# Substitutions in a minibinder against Bacillus anthracis small, acid-soluble spore protein I

The target, small, acid-soluble spore protein I: MSFNLRGAVLANVSGNTQDQLQETIVDAIQSGEEKMLPGLGVLFEVIWKNADENEKHEMLETLEQGLKK

The starting design, a 78-residue helical minibinder: SNPEARERRLLLFRLINDIIILEELYEIDDSEEIREAIEELEEATEEAQENIDNERLAELVAEYGKKIDEIIRRIEAQ

Folding the sequences together gives this model.
């Protein structure tokens, strides 16, 4: 029986408030560990899939600006 | 927020990430060591939804953090 990795990430944070989600995201980012990136990718996938076109545009603007340094 | 619940959430996030990394490593090196590691961590993740304690989760996270580093070094030496 295959383990569903997306499902495991989402189950861990299911029903979380914004503050709780922020705790998970900030902890992963502040760790500096590359091992945390796949789980962050799953969370970003949820954000992207549920964002409307204006929200996607804002996210891409932020990303583009962040890449310019 | 509840500190114990917060700690469990953060530990599980790390442990699930370890499973993802091990799956990717298994595609490169299909050793029994990696397969057994994946099975142990998948079982622990399922048990955590049924109340495995945070001390045990922390031990697994620490153990497999080191083991992943060792496996990567071994593969890089090939």
């Amino acid at each position: 029986m295959s383990f569903n990795l997306r499902g495991a990430v989402l189950a861990n944070v299911s029903g979380n408030t914004q503050d709780q989600l922020q705790e998970t995201i900030v902890d992963a980012i502040q760790s500096g560990e590359e091992k945390m990136l796949p789980g962050l990718g799953v969370l970003f996938e949820v954000i992207w899939k549920n964002a409307d076109e204006n929200e996607k545009h804002e996210m891409l603007e932020t990303l583009e600006q962040g890449l310019k340094k | 927020s509840n500190p114990e619940a917060r700690e469990r959430r953060l530990l599980l996030f790390r442990l699930i990430n370890d499973i993802i990394i091990l799956e990717e490593l298994y595609e490169i090196d299909d050793s029994e060591e990696i397969r057994e590691a994946i099975e142990e961590l998948e079982e622990a993740t399922e048990e955590a939804q049924e109340n495995i304690d945070n001390e045990r989760l922390a031990e697994l996270v620490a153990e497999y953090g080191k083991k992943i580093d060792e496996i990567i070094r071994r593969i890089e030496a090939q």

The site on the target combined a nonpolar N-terminal patch (Phe3, Leu5, Ala8, Val9), an acidic stretch (Glu23, Asp27, Glu33) and a helical segment bearing Lys35, Met36, Pro38 and Gly39. The binder's first helix made most of the starting contacts, while its second reached target Phe3.

All structures and binding outcomes here came from computation, and none was measured. Each mutant was built on and compared with the baseline, the best design up to that point.

## L12Y

L12Y, in the first helix, scored below the baseline. Binder Leu12 had rested against target Asn12, whereas the mutant could not be placed reliably on the target. The ring may have been too bulky for that spot.

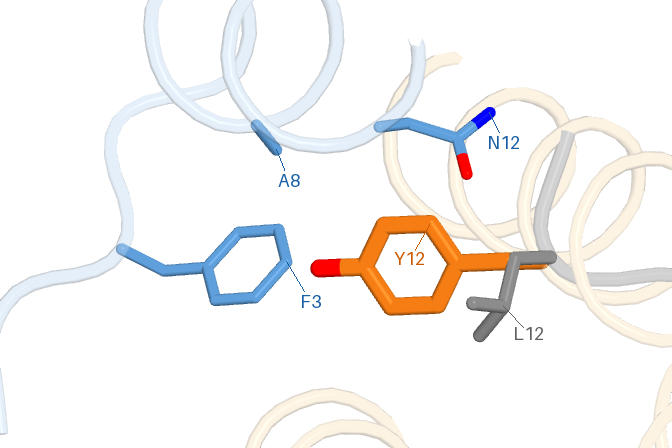
L12Y near target Phe3, Ala8 and Asn12, with the old side chain gray, the new one orange and target residues blue. Dashes in these pictures mark polar contacts in a single prediction; only those that persist from model to model count as bonds in the text.

## N17Q

N17Q was predicted to destabilize the complex. Asn17, on the binder's first helix, had touched target Lys35 and Met36 and hydrogen-bonded to the backbone of Gly39. Glutamine holds the same amide one carbon farther out, which may have spoiled that geometry, but no dependable structure emerged to confirm it.

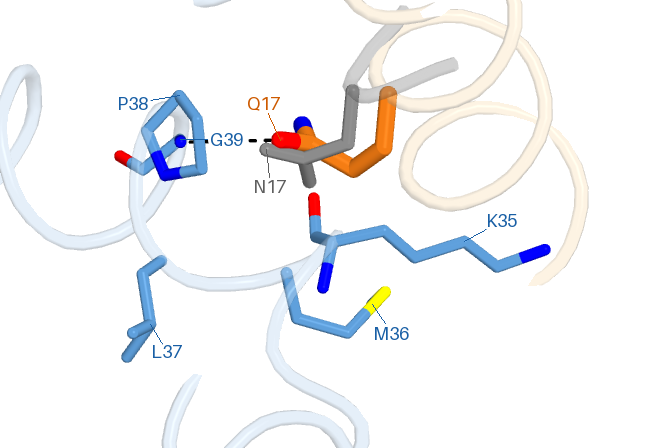
N17Q beside target Lys35, Met36, Pro38 and Gly39.

## L10F/R14K/T45V

L10F/R14K/T45V scored about level with the baseline and was not kept. Binder Phe10 retained leucine's contact with target Asp27 and traded Thr24 for Met36. Lys14, still positive, preserved the salt bridge to target Glu33, while Val45 in the second helix only grazed target Phe3, which threonine had contacted.

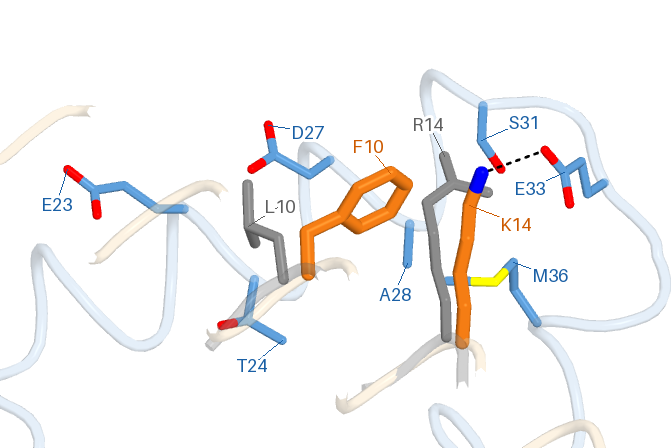
L10F and R14K with target Thr24, Asp27, Glu33 and Met36.

## N17Y

N17Y was predicted to stabilize the complex, and this mutant became the baseline. Binder Tyr17 gave up the hydrogen bond to target Gly39 and the contact with Met36, lying instead against Glu34, Lys35 and Pro38. A flat ring can cover proline and the hydrocarbon part of lysine, which plausibly outweighed the lost bond.

Farther along the helix, binder Arg6 switched its salt bridge from target Glu23 to Asp27, and binder Arg9 gained a hydrogen bond to target Thr24.

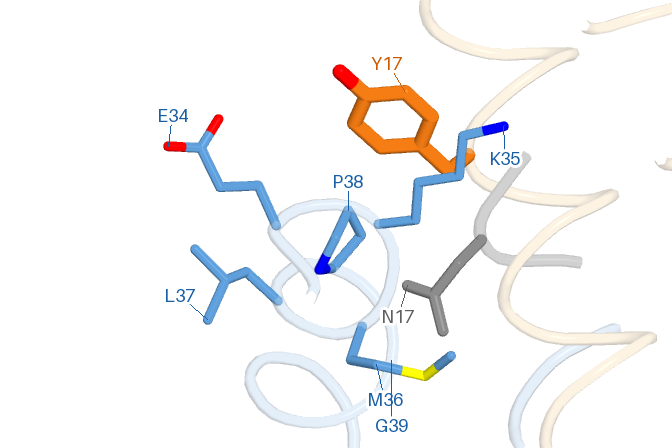
N17Y alongside target residues Glu34 through Gly39.

## L10F

Tried alone on the Tyr17 baseline, L10F was expected to hurt. Binder Leu10 had touched target Asp27, Ala28 and Met36, and phenylalanine exchanged Ala28 for Ser31. The smaller leucine may have fitted better here, although the earlier triple mutant had carried Phe10 at no net cost.

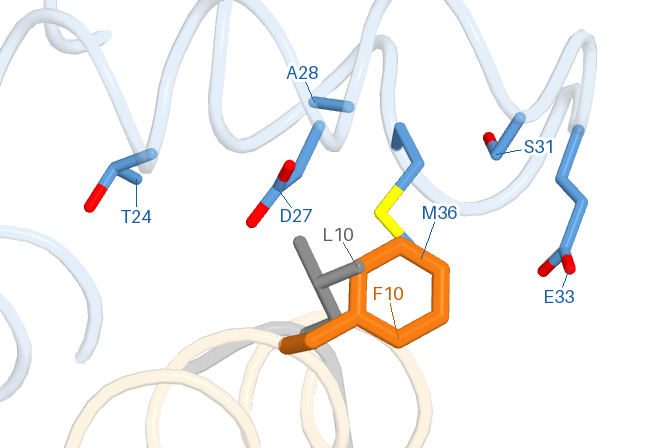
L10F among target Asp27, Ala28, Ser31 and Met36.

## R6Y

The R6Y mutant scored below the baseline. Arg6, early in the binder's first helix, had contacted target Glu23 and paired with Asp27. The mutant's position on the target was uncertain, but removing a positive charge opposite two acids was a likely cause.

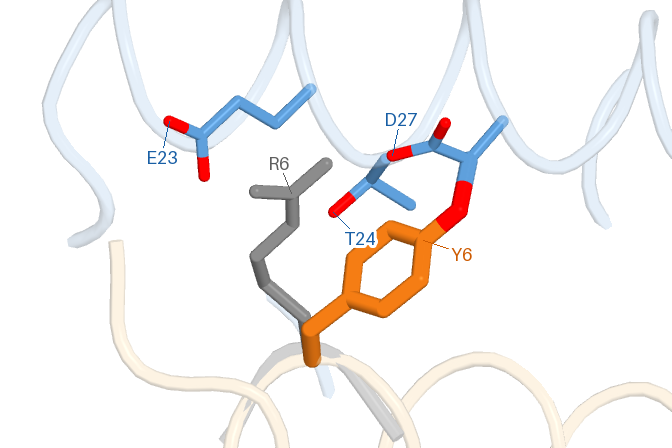
R6Y with target Glu23, Thr24 and Asp27.

## Y17W/E42N/E46Q

Together, Y17W/E42N/E46Q were predicted to destabilize the complex severely. Binder Tyr17 had covered target Glu34, Lys35 and Pro38, while Glu42 and Glu46 on the binder's second helix had met target Phe3. No convincing arrangement replaced this one. Tryptophan may have been too large, but its effect could not be separated from the other two.

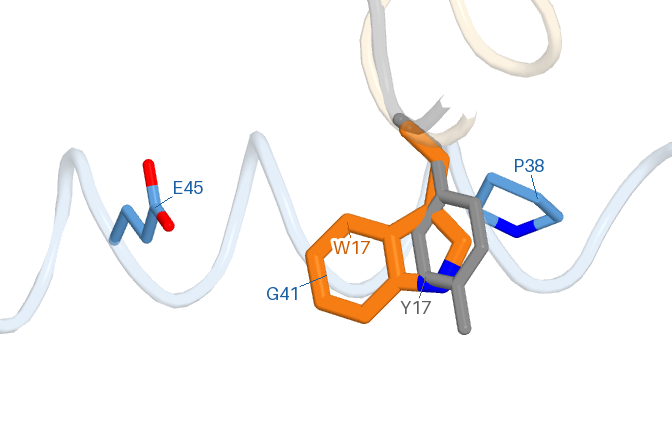
Y17W near target Pro38, Gly41 and Glu45, with the old binder overlaid on the new pose.

## I16M/I20G/E42M

I16M/I20G/E42M was expected neither to help nor to hurt, so the baseline stood. Binder Met16 kept isoleucine's contacts with target Ala8 and Val9 and extended to Phe3 and Asn12. Gly20, with no side chain, lost target Leu5 and Pro38, while Met42 stayed against target Phe3. Gains and losses may have cancelled.

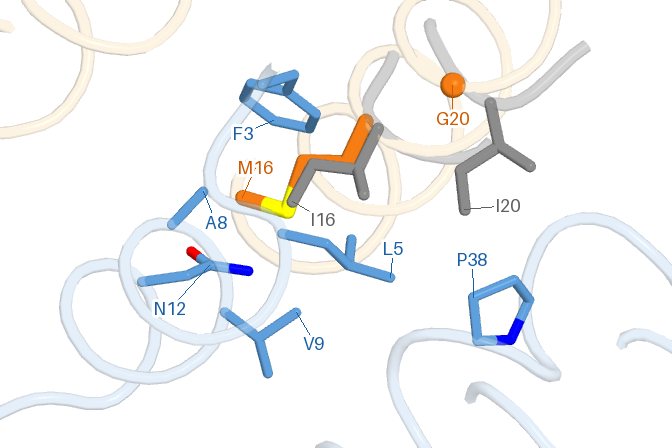
I16M and I20G with target Phe3, Leu5, Ala8, Val9, Asn12 and Pro38.

## F13L/R14E/Y17Q

F13L/R14E/Y17Q scored far below the baseline. Phe13, central to the binder's first helix, had touched target Val9, Thr24, Ala28, Met36 and Gly39, and binder Arg14 had paired with target Glu33. The mutant removed two interface rings and turned that charge negative. Any of these could have mattered, and the modelled complex was too uncertain to say which.

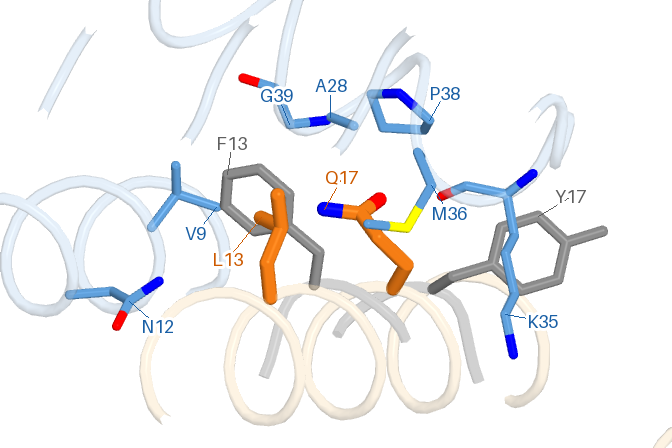
F13L and Y17Q near target Val9, Ala28, Lys35, Met36 and Pro38.

## Q49M

Q49M, in the second helix, probably scored below the baseline and was set aside. Binder Gln49 had hydrogen-bonded to the backbone of target Ala8 and touched Ala11. Methionine, lacking the amide, leaned on target Asn12 instead. That shift alone did not establish a cause.

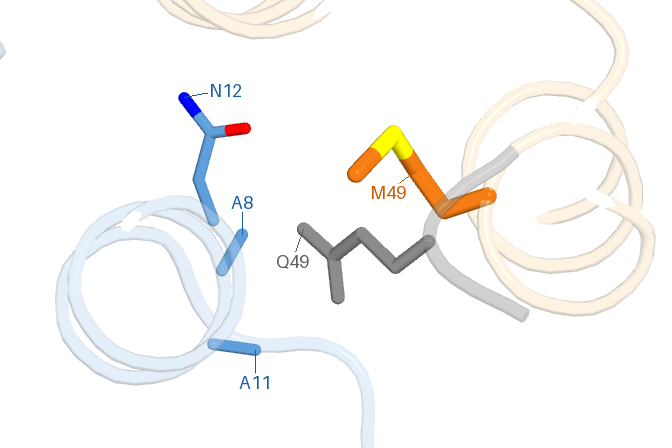
Q49M beside target Ala8, Ala11 and Asn12.

## Q49A

Q49A left predicted stability about unchanged and was not carried forward. Binder Ala49 lost glutamine's contacts with target Ala8 and Ala11 and formed no lasting replacements. The hydrogen bond therefore seemed dispensable, making its loss a poor explanation for the methionine result.

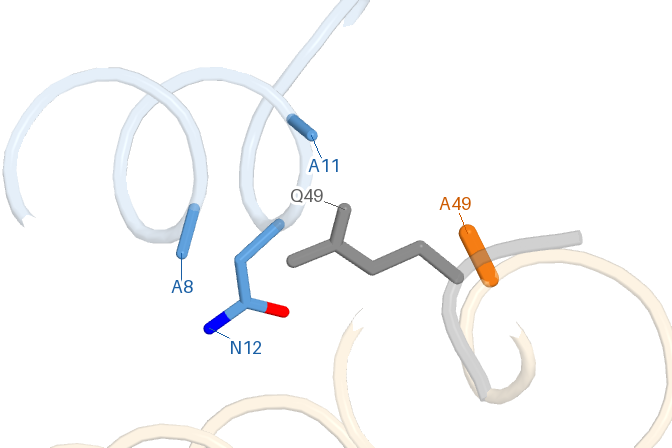
Q49A beside target Ala8, Ala11 and Asn12.

## F13L/R14K/D18H

F13L/R14K/D18H was expected to hurt badly. Besides shrinking binder Phe13, it removed the charge with which binder Asp18 had paired with target Lys35. No trustworthy placement was found. Lys14 had preserved the bridge to target Glu33 earlier, so the other substitutions were likelier culprits, though none was isolated here.

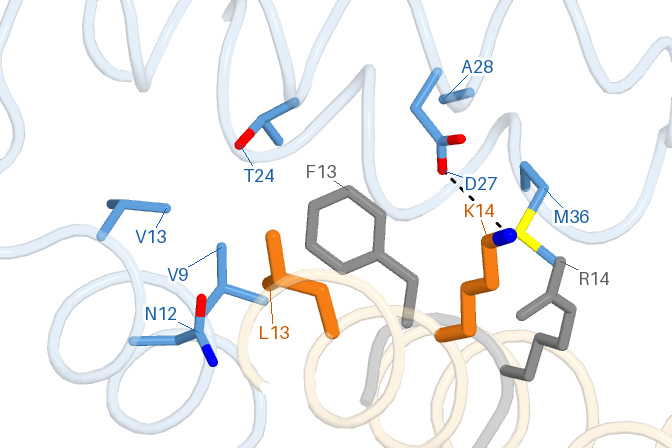
F13L and R14K with target Val9, Thr24, Asp27, Ala28 and Met36.

## I20F/E23R/Q49L

I20F/E23R/Q49L scored above the baseline and replaced it. Binder Phe20 kept target Leu5 but lost Pro38. Where the binder's Glu23 had only brushed target Leu5, Arg23 lay against it and hydrogen-bonded to the backbone of target Phe3. Binder Leu49 traded glutamine's hydrogen bond for packing against target Ala8, Ala11 and Asn12.

Better coverage of the target's N-terminal region may explain the gain, but no single substitution could take the credit.

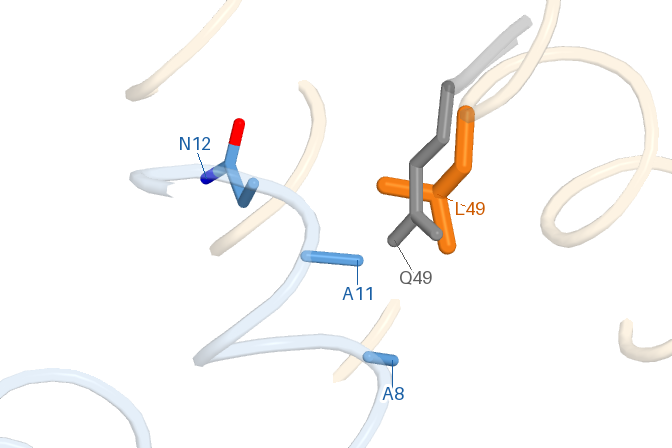
Q49L with target Ala8, Ala11 and Asn12.

## F13L

On its own, F13L was predicted to destabilize the complex. Binder Leu13 still touched target Val9 and Met36 but no longer reached Thr24 or Gly39. The ring apparently spanned a surface that leucine could not, which may also have contributed to both earlier setbacks containing F13L.

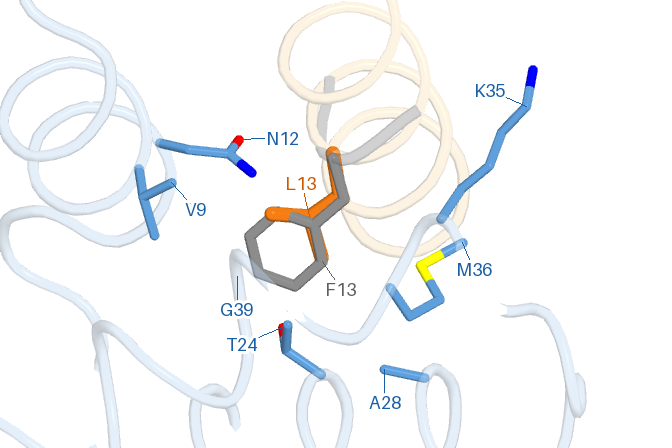
F13L among target Val9, Thr24, Met36 and Gly39.

## T45W

T45W was expected to help slightly and was kept. Binder Thr45 had contacted only target Phe3, whereas tryptophan also reached Met1 and Ala8, plausibly burying more nonpolar surface. Meanwhile, binder Arg23 lost its hydrogen bond, and binder Ile19 and Leu49 lost contact with target Leu5 and Ala8, respectively, perhaps limiting the gain.

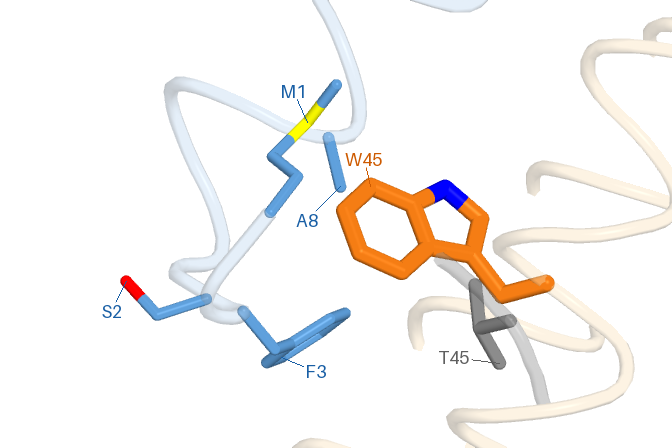
T45W near target Met1, Ser2, Phe3 and Ala8.

## N17Y/I20F/E23R/T45W/Q49L

The best design overall carried N17Y/I20F/E23R/T45W/Q49L and scored far above the start, with moderate confidence in its predicted interface.

Its sequence: SNPEARERRLLLFRLIYDIFILRELYEIDDSEEIREAIEELEEAWEEALENIDNERLAELVAEYGKKIDEIIRRIEAQ

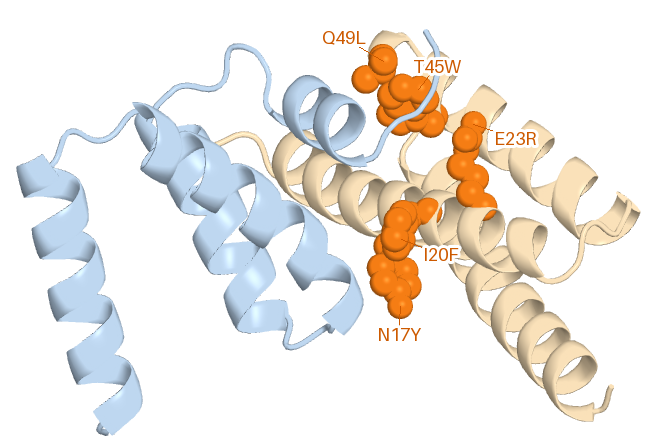
The final complex, with the target pale blue, the binder pale orange and side chains that differ from the start as orange spheres.

## What this target wants from a binder

The predictions favored an aromatic center on the binder's first helix: Phe13 spanning target Val9, Thr24, Met36 and Gly39, and Tyr17 against target Lys35 and Pro38. The binder's aliphatic Leu10, Leu12 and Ile16 filled in around them. Complementary charges bordered this center, with binder Arg6, Arg9, Arg14 and Asp18 pairing with target Asp27, Glu23, Glu33 and Lys35, respectively.

Over the target's nonpolar N-terminal patch, the predictions favored large side chains: binder Trp45 slightly, and Phe20, Arg23 and Leu49 as a set. Position 49 also tolerated alanine and seemed less central.

In the binder, the predictions argued against tyrosine at positions 6 or 12, phenylalanine alone at 10, leucine at 13 and glutamine at 17. The largest predicted losses came from replacing Phe13 or Tyr17 while also neutralizing or reversing interface charges.